Tuning a nanobody loop against an Aha1-like protein

The site on this target, an Activator of Hsp90 ATPase homologue 1/2-like C-terminal domain-containing protein from Actinomycetes, poses a mixed chemical problem. Aromatic rings and methionines lie beside acidic side chains and glycine-rich backbone, so a binder has to cover greasy surface without stranding the polar groups around it.

The target sequence is: MIMSVPEASQDRIEREIHIDAPIERVFRLVSEPGWFIGDGDPGKTTTTREGDVFVVEFPPYGRFPILPVKSDAPHHVSFRGGDDPARPLVEGTSTLVEFFLSERDGGTLLRVVESGFAAMYPSAERRASALEGNIEGWEMQLAFAKRDAEGGRGE

The binder is a 122-residue nanobody, which starts as: QVQLVESGGGLVQAGGSLRLSCAASGFTSDIDLMAWFRRAPGKEREFVAAINLDTGSTQYTDSVKGRFTISRDHAKNTVSLQMNSLRPEDTAVYYCAAAKFRYNTKPDPDYWGQGTRVTVSA

Here is the predicted structure of the unmutated complex.
Amino acid sequence: MIMSVPEASQDRIEREIHIDAPIERVFRLVSEPGWFIGDGDPGKTTTTREGDVFVVEFPPYGRFPILPVKSDAPHHVSFRGGDDPARPLVEGTSTLVEFFLSERDGGTLLRVVESGFAAMYPSAERRASALEGNIEGWEMQLAFAKRDAEGGRGE
Amino acid sequence: QVQLVESGGGLVQAGGSLRLSCAASGFTSDIDLMAWFRRAPGKEREFVAAINLDTGSTQYTDSVKGRFTISRDHAKNTVSLQMNSLRPEDTAVYYCAAAKFRYNTKPDPDYWGQGTRVTVSA
Repeated sequence: MIMSVPEASQDRIEREIHIDAPIERVFRLVSEPGWFIGDGDPGKTTTTREGDVFVVEFPPYGRFPILPVKSDAPHHVSFRGGDDPARPLVEGTSTLVEFFLSERDGGTLLRVVESGFAAMYPSAERRASALEGNIEGWEMQLAFAKRDAEGGRGE
Repeated sequence: QVQLVESGGGLVQAGGSLRLSCAASGFTSDIDLMAWFRRAPGKEREFVAAINLDTGSTQYTDSVKGRFTISRDHAKNTVSLQMNSLRPEDTAVYYCAAAKFRYNTKPDPDYWGQGTRVTVSA
């Protein structure tokens, strides 16, 4: 079951899901750089490491640079994510993606917060489109994380 | 409403060239990707080439790299696929596709054309 949370401002997205799996398993899944890029089929993406940055290639959408920022196992992990590997992963050219995990009802409450859309997309039209697409994307990716963790992935 | 219309398909001998075009209409500024896919008889649709409309970055599937070139004419809102050194295995219906601007995660393009047939004879 996906539990809805209020939509954030035009700068951020917040979503959460309850997963019937141990927090350590969920943490292992969501701590993989770029796990949230793709359609749930790991065979459709490839990931390479270029220094400190992980680049996930997902045709036809492109190459997505992911920079690990912070890891506080098993409760928090974060990344900066961009849409162009040629640009630095800082405010204005990337968003911050944070995953928060807590134990709840014998399982895990997984919450995602993605922020920085206002700086990355100064055009209100471009920003609204990015928010709309990423809201839809997070609903899908959280459901994939739930399916995978409850099916034993991340063991 | 977004419409994509492909043209330029036809019959060509192996080693020959064709240029496909995709005319787009009804685009809003939130569309940032155009791509070509193809479907050979009895096979699933596969990615061929894409261009990001904001950055100009291009991407190709390995089997066409070096032979196919995707390009755009910004003034005419068209995208072309120059196909050189064609092989019989390039025979397929070629589809133009477009996607709304998105950051991560969406699996499929939002808009598709009707397709144009390319047949490469031995």

Nothing here is measured: both the structures and the effects on binding come from computational prediction. Residues are numbered sequentially along each chain, not by an antibody scheme.

In the starting model, the binder's Leu33, Phe37 and Phe47 gather around the target's Pro60. The third binding loop, CDR3, supplies most other contacts, with its Tyr103 lying against target Gly81, Gly82, Asp83 and Thr95. Each round changes the parent sequence, meaning the best design so far.

Round 1 examines R102F with K106Y, both in CDR3, and the result is a predicted loss of binding relative to the parent sequence. Beforehand, the binder's Arg102 only grazes target Asn134, and the backbone of its Lys106 hydrogen-bonds to target Tyr61. With two flexible cations replaced by aromatic rings, the variant cannot be placed reliably, so contacts cannot explain the loss. Both changes are dropped.

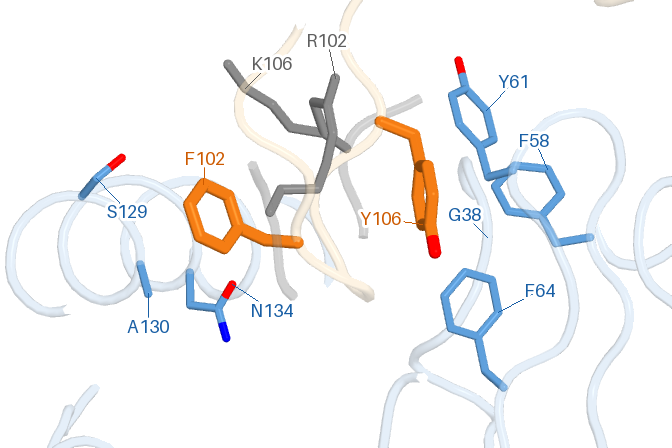
R102F and K106Y near target Phe58, Tyr61, Phe64 and Asn134, with old side chains gray, new ones orange and target residues blue. Here and below, any dashes link polar atoms that lie close in one sampled model; the text goes by what most predictions agree on, which may be fewer bonds.

In round 2, P107G is worth a look, because it improves predicted binding. Glycine keeps the backbone hydrogen bond that the binder's Pro107 makes to target Tyr61, but gives up the packing on Met140, and the neighboring binder residue Asp108 loses its own bond to Tyr61. Lost contacts hardly explain a gain; perhaps removing the proline ring lets CDR3 relax. Gly107 is carried forward.

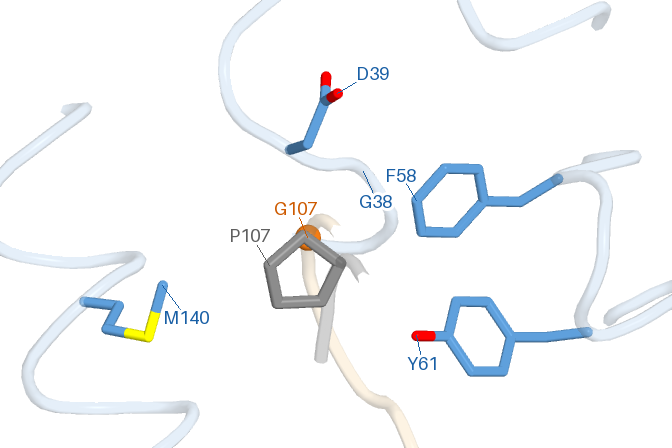
P107G beside target Gly38, Asp39, Phe58, Tyr61 and Met140.

Round 3 pairs T105Q with K106I, which may render the binder less potent, according to the prediction. In the parent sequence both CDR3 residues make only glancing contacts, around target Gly38 and Gln141. The variant yields no trustworthy complex, leaving it unclear whether the longer glutamine or the branched, uncharged isoleucine is at fault. Neither is kept.

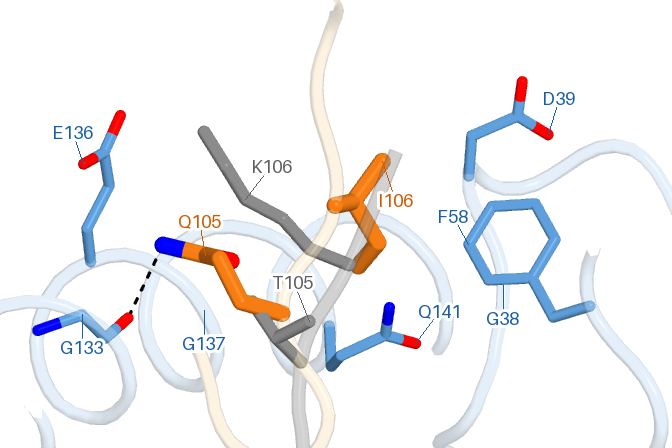
T105Q and K106I with target Gly38, Phe58, Gly137 and Gln141.

Round 4 examines K100R, G107A and P109A together, and the result is a predicted gain in binding. The binder's Lys100 merely brushes target Glu136, whereas Arg100 forms a salt bridge with Glu132. Ala107 trades the backbone bond to target Tyr61 for packing on Asp39 and Phe144. Ala109 now bonds to Tyr61 through its backbone, which, unlike proline's, has an amide hydrogen to offer.

Elsewhere, binder Asp32 pairs with target Arg126, and binder Gln59 packs and hydrogen-bonds at target Pro60. In exchange, the binder's Arg102 lets go of target Gly133 and Glu136, and its Tyr103 loses a backbone bond to Asn134. No single change can take the credit, and all three enter the parent sequence.

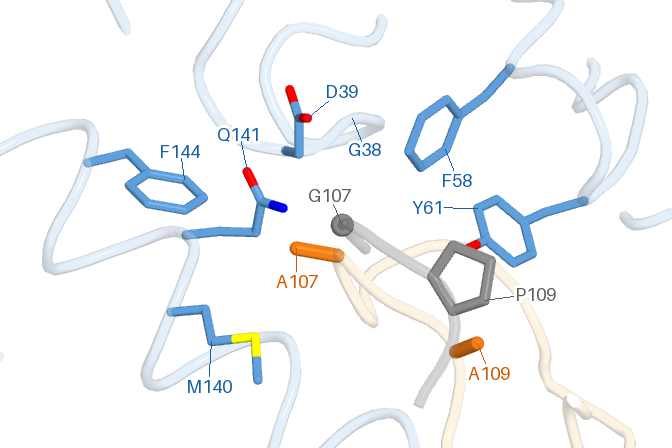
G107A and P109A among target Asp39, Tyr61, Met140 and Phe144.

In round 5, A109L deserves attention, because it severely impairs predicted binding. Leucine rests against target Pro60 and Tyr61, but the backbone hydrogen bond from position 109 disappears. The binder's Gln59 moves from target Pro60 to Gly62, and its Phe101 leaves Tyr121. The extra bulk seems to disturb an arrangement worth more than the new packing, so Ala109 stays.

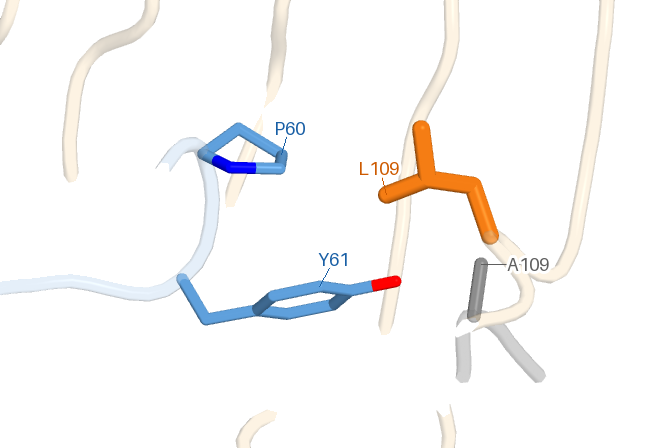
A109L next to target Pro60 and Tyr61.

Round 6 makes the change A107P, which is expected to render the binder far less potent. Ala107 lies against target Asp39 and Phe144, while the proline variant has no dependable placement. Together with round 2, this suggests that proline's constrained backbone suits this point in the loop poorly. Alanine is retained.

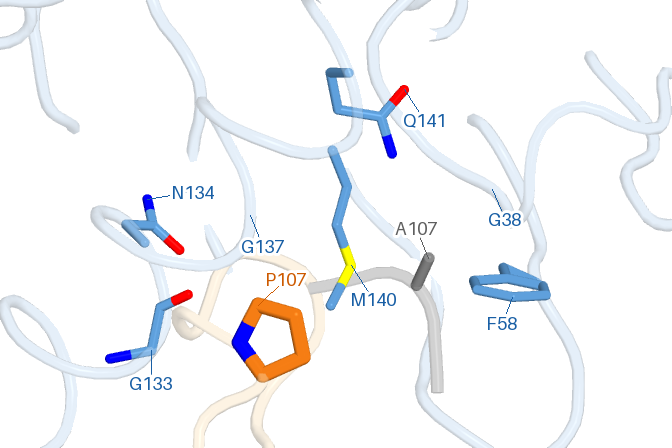
A107P, with the variant laid onto the earlier design's pose, near target Gly38, Phe58, Met140 and Gln141.

Round 7 tests R102F with A107L, and the result is a large predicted loss of binding. In the parent sequence, Arg102 leans on target Tyr61 and Ala107 on Asp39 and Phe144. The model cannot settle on a complex for the variant, so crowding by either new side chain is only a guess. The pair is discarded.

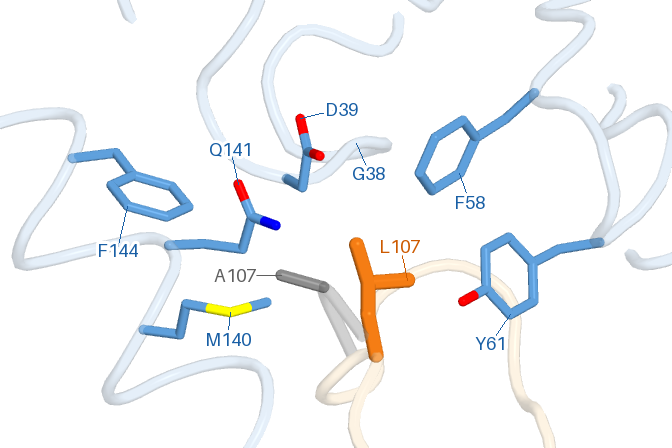
A107L with target Asp39, Phe58, Met140 and Phe144.

In round 8, D30G is worth a look, because it sharply weakens predicted binding. The binder's Asp30 sits in CDR1 and scarcely reaches target Glu125 and Ser129, yet the glycine variant cannot be docked with confidence. Such light contact does not explain the effect. Aspartate may help hold CDR1 in shape, and it stays.

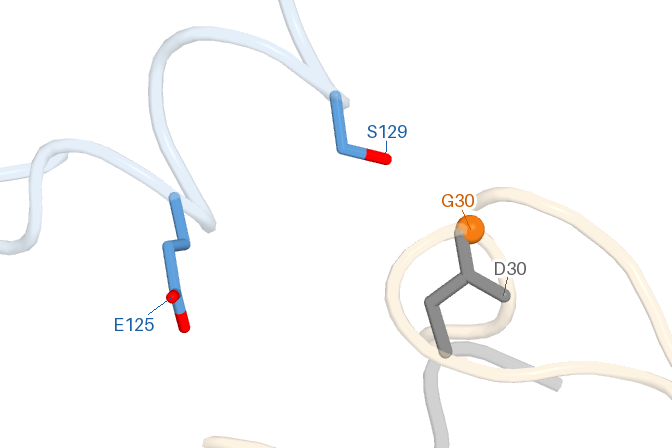
D30G near target Glu125 and Ser129.

Round 9 combines R102I and Y103F, which may render the binder more potent, the model indicates. Position 102 moves from target Tyr61 to Gly133, where the lack of a side chain leaves helix surface open to isoleucine. Without the hydroxyl, position 103 gives up hydrogen bonds to target Gly81, Gly82 and Thr95. Its ring still lies against them, now also reaches Phe64, Phe117 and Tyr121, and its backbone bonds to Asn134 again.

The binder's Asn104 gains a hydrogen bond to target Glu114 and shifts from Ile37 and Phe64 to Phe36. Binder Ala107 meets target Met140, while binder Arg100 loses its bridge to Glu132. A better fit among the aromatic rings plausibly outweighs the lost polar bonds, although the two changes are not separated here. Both are carried forward.

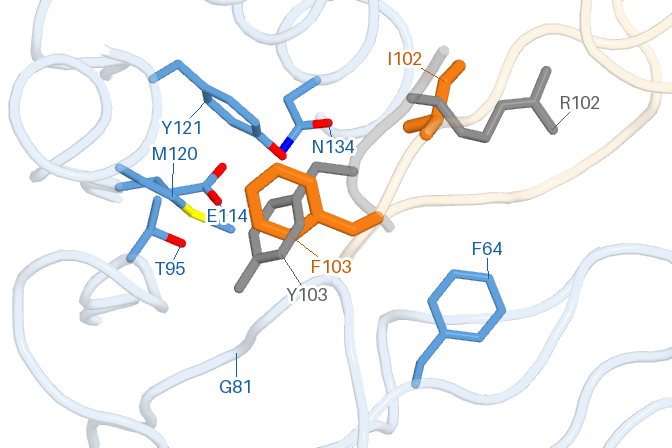
R102I and Y103F among target Phe64, Gly81, Thr95, Met120, Tyr121 and Asn134.

Round 10 examines I102L with A107K, and the result is a steep predicted loss relative to the new parent sequence. Leu102 lies on target Tyr61 instead of Gly133. Lys107 keeps the contact with target Met140 and adds a salt bridge to Glu136, but the binder's Thr105 loses its backbone bond to Gln141. Either change might pull the loop out of register, and neither is kept.

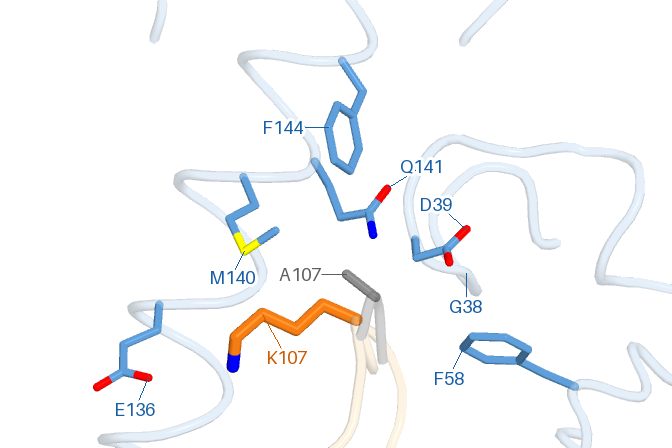
A107K with target Asp39, Glu136, Met140 and Gln141.

In round 11, the set N104R, D108E and A109L merits a look, because it impairs predicted binding. Arg104 turns asparagine's hydrogen bond with target Glu114 into a salt bridge and bonds to the backbone of Gly81 and Gly82. Glu108, like the aspartate before it, only skims target Tyr61. Leu109 again forfeits the backbone bond to Tyr61, with binder Gln59 leaving Pro60. That echo of round 5 may contribute to the loss, and the parent sequence stands.

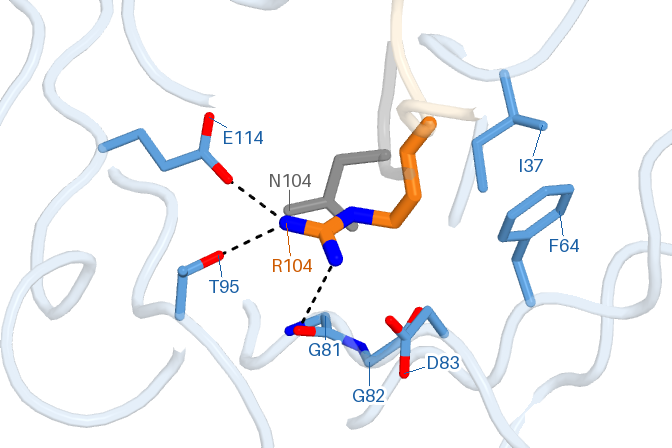
N104R near target Gly81, Gly82, Thr95 and Glu114.

Round 12 brings F103Y, N104R and A107P, which are predicted to leave the binder much less potent. Tyr103 abandons the pocket lined by target Phe64, Phe117 and Met120 for the helix at Ser129, Ala130 and Gly133. Arg104 bridges to target Glu114, and Pro107 loses alanine's packing on Met140. The displaced ring is a likely cost, though it cannot be traced to one change. All three are dropped.

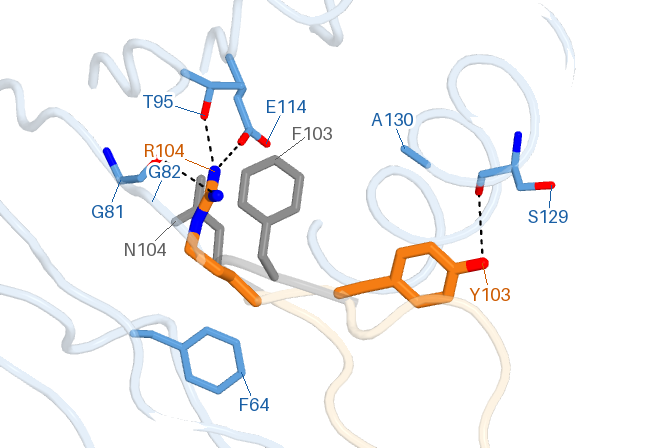
F103Y and N104R with target Phe64, Gly81, Glu114, Ser129 and Ala130.

Round 13 examines D108E alone, and the result is a large predicted loss of binding. Both acids make only marginal contact with target Tyr61, and glutamate also brushes Met140. Further along the loop, the binder's Phe103 comes away from target Gly82, Asp83 and Thr95, while its Asn104 picks up Ile37 and Phe64. The added methylene appears to act indirectly, by reshaping CDR3. Asp108 remains.

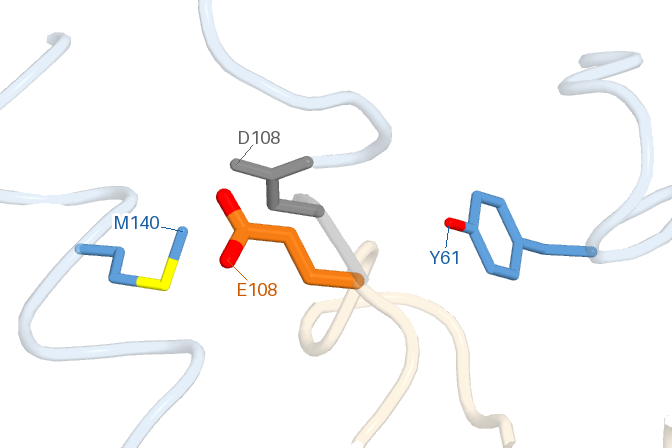
D108E beside target Tyr61 and Met140.

In round 14, N104R with A107P is worth a look, because it greatly reduces predicted binding. Here Arg104 hardly engages the target, and asparagine's hydrogen bonds to Thr95 and Glu114 are gone. Pro107 does pack against target Asp39, Met140 and Phe144, and binder Lys106 gains a bridge to Glu136, but binder Phe103 loses touch with Thr95. The new contacts apparently fail to make up for the old, so the pair is set aside.

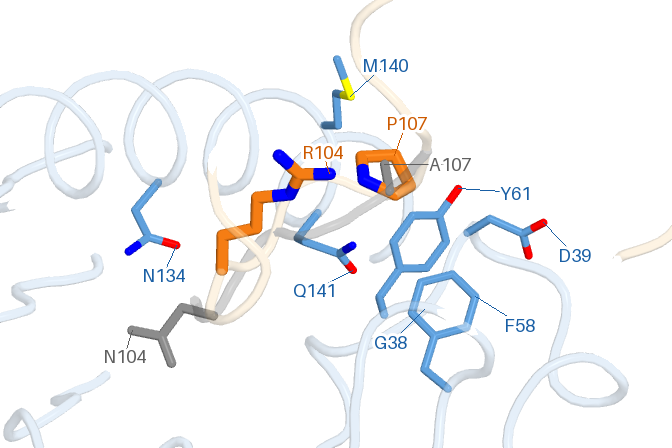
N104R and A107P, with the old binder laid onto the new pose, near target Asp39, Tyr61, Asn134 and Met140.

Round 15 joins F103Y, D108E and A109L, which may render the binder less potent, as modelled. The binder shifts on the target, and Tyr103 again ends up at target Ser129, Ala130 and Gly133. Glu108 stays peripheral, Leu109 swaps the backbone bond for packing on target Pro60 and Tyr61, and binder Asn104 leaves Phe36. Tyrosine sits by target Gly81 in earlier parents, so its displacement probably depends on the surrounding loop. None of these changes is kept.

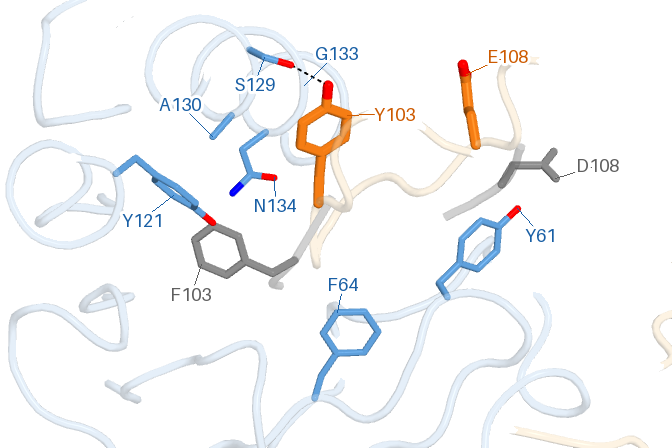
F103Y and D108E with target Tyr61, Ser129, Ala130 and Gly133.

Round 16 examines N104R by itself, and the result is a heavy predicted loss of binding. Arginine keeps a hydrogen bond to target Thr95, bonds to the backbone of Gly81 and Gly82, and forms salt bridges with Asp83 and Glu114. Meanwhile the binder's Phe103 loses its packing on Gly82, Asp83 and Thr95, which suggests that the two neighbors compete for the same surface. Asn104 stays. N104R, D108E and A109L each cost more alone than the three do together in round 11, so effects in this loop do not seem to add up simply.

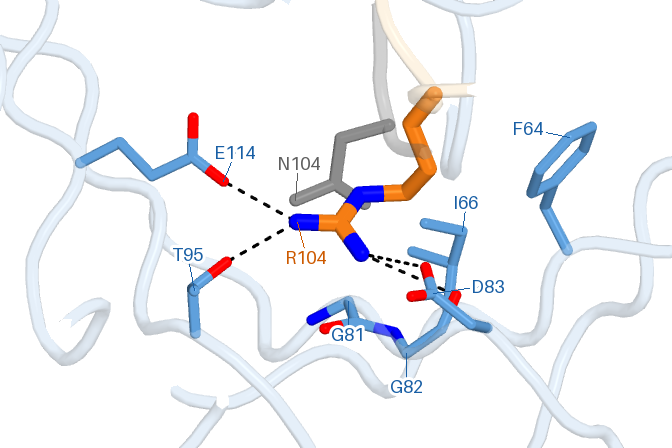
N104R among target Phe64, Gly81, Gly82, Asp83, Thr95 and Glu114.

In round 17, the combination of S29Y, N104Y and T105S deserves attention, because it strongly impairs predicted binding. In CDR1, Ser29 grazes target Glu125, and Tyr29 finds no lasting partner. Tyr104 reaches target Phe36, Ile37, Val97 and Trp138 but lacks asparagine's hydrogen bonds. Ser105 keeps target Gly137 while losing Trp138 and the backbone bond to Gln141. The binder's Phe103 and Ala107 also shed packing, so the damage probably lies in CDR3, though no change is isolated. The variant is dropped.

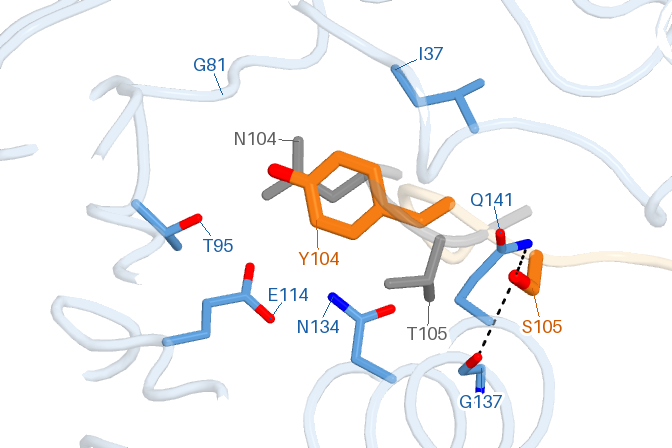
N104Y and T105S with target Ile37, Thr95, Glu114, Gly137 and Gln141.

The best design overall is the one from round 9, which is predicted to bind far better than the start. It differs by K100R, R102I, Y103F, P107A and P109A, and its sequence is: QVQLVESGGGLVQAGGSLRLSCAASGFTSDIDLMAWFRRAPGKEREFVAAINLDTGSTQYTDSVKGRFTISRDHAKNTVSLQMNSLRPEDTAVYYCAAARFIFNTKADADYWGQGTRVTVSA

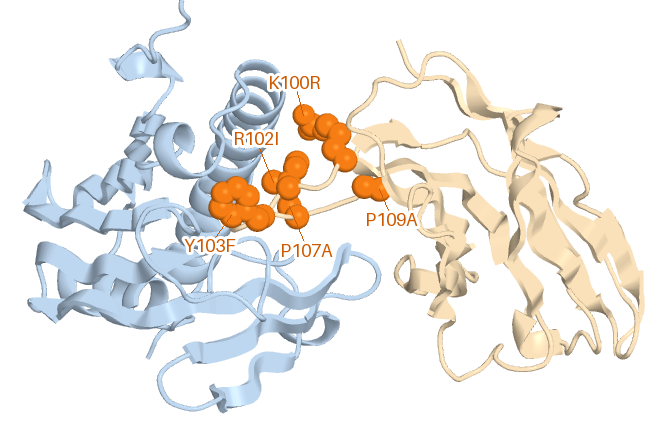
The whole final complex, with the target pale blue, the binder pale orange and the side chains that differ from the start as orange spheres.

The predictions favor a binder that holds two patches of this target. At the first, the binder's Leu33, Phe37, Phe47, Ala50 and Gln59 surround target Pro60, while its Ala99, Lys106 and the backbone of Ala109 engage Tyr61. At the second, a phenylalanine at binder position 103 fills the pocket formed by target Phe64, Phe117, Met120 and Tyr121, next to a compact, neutral asparagine at 104 that bonds to Thr95 and Glu114. Along the adjacent target helix, the favored design sets Ile102 on Gly133, Thr105 on Gly137 and Trp138, and Arg100 in a salt bridge with Glu136, although none of these three is tested alone.

The predictions also favor small side chains at binder positions 107 and 109, and keeping Asp30 and Asp108 despite their slight contact with the target. They disfavor proline at 107, leucine at 109 and arginine at 104. Phenylalanine at 102, tyrosine at 104, replacements for Thr105 or Lys106, and long side chains at 107 appear only in losing combinations. In these models, an extra salt bridge or hydrophobic contact is a poor trade when it unseats Phe103 or disturbs the binder's grip around target Pro60.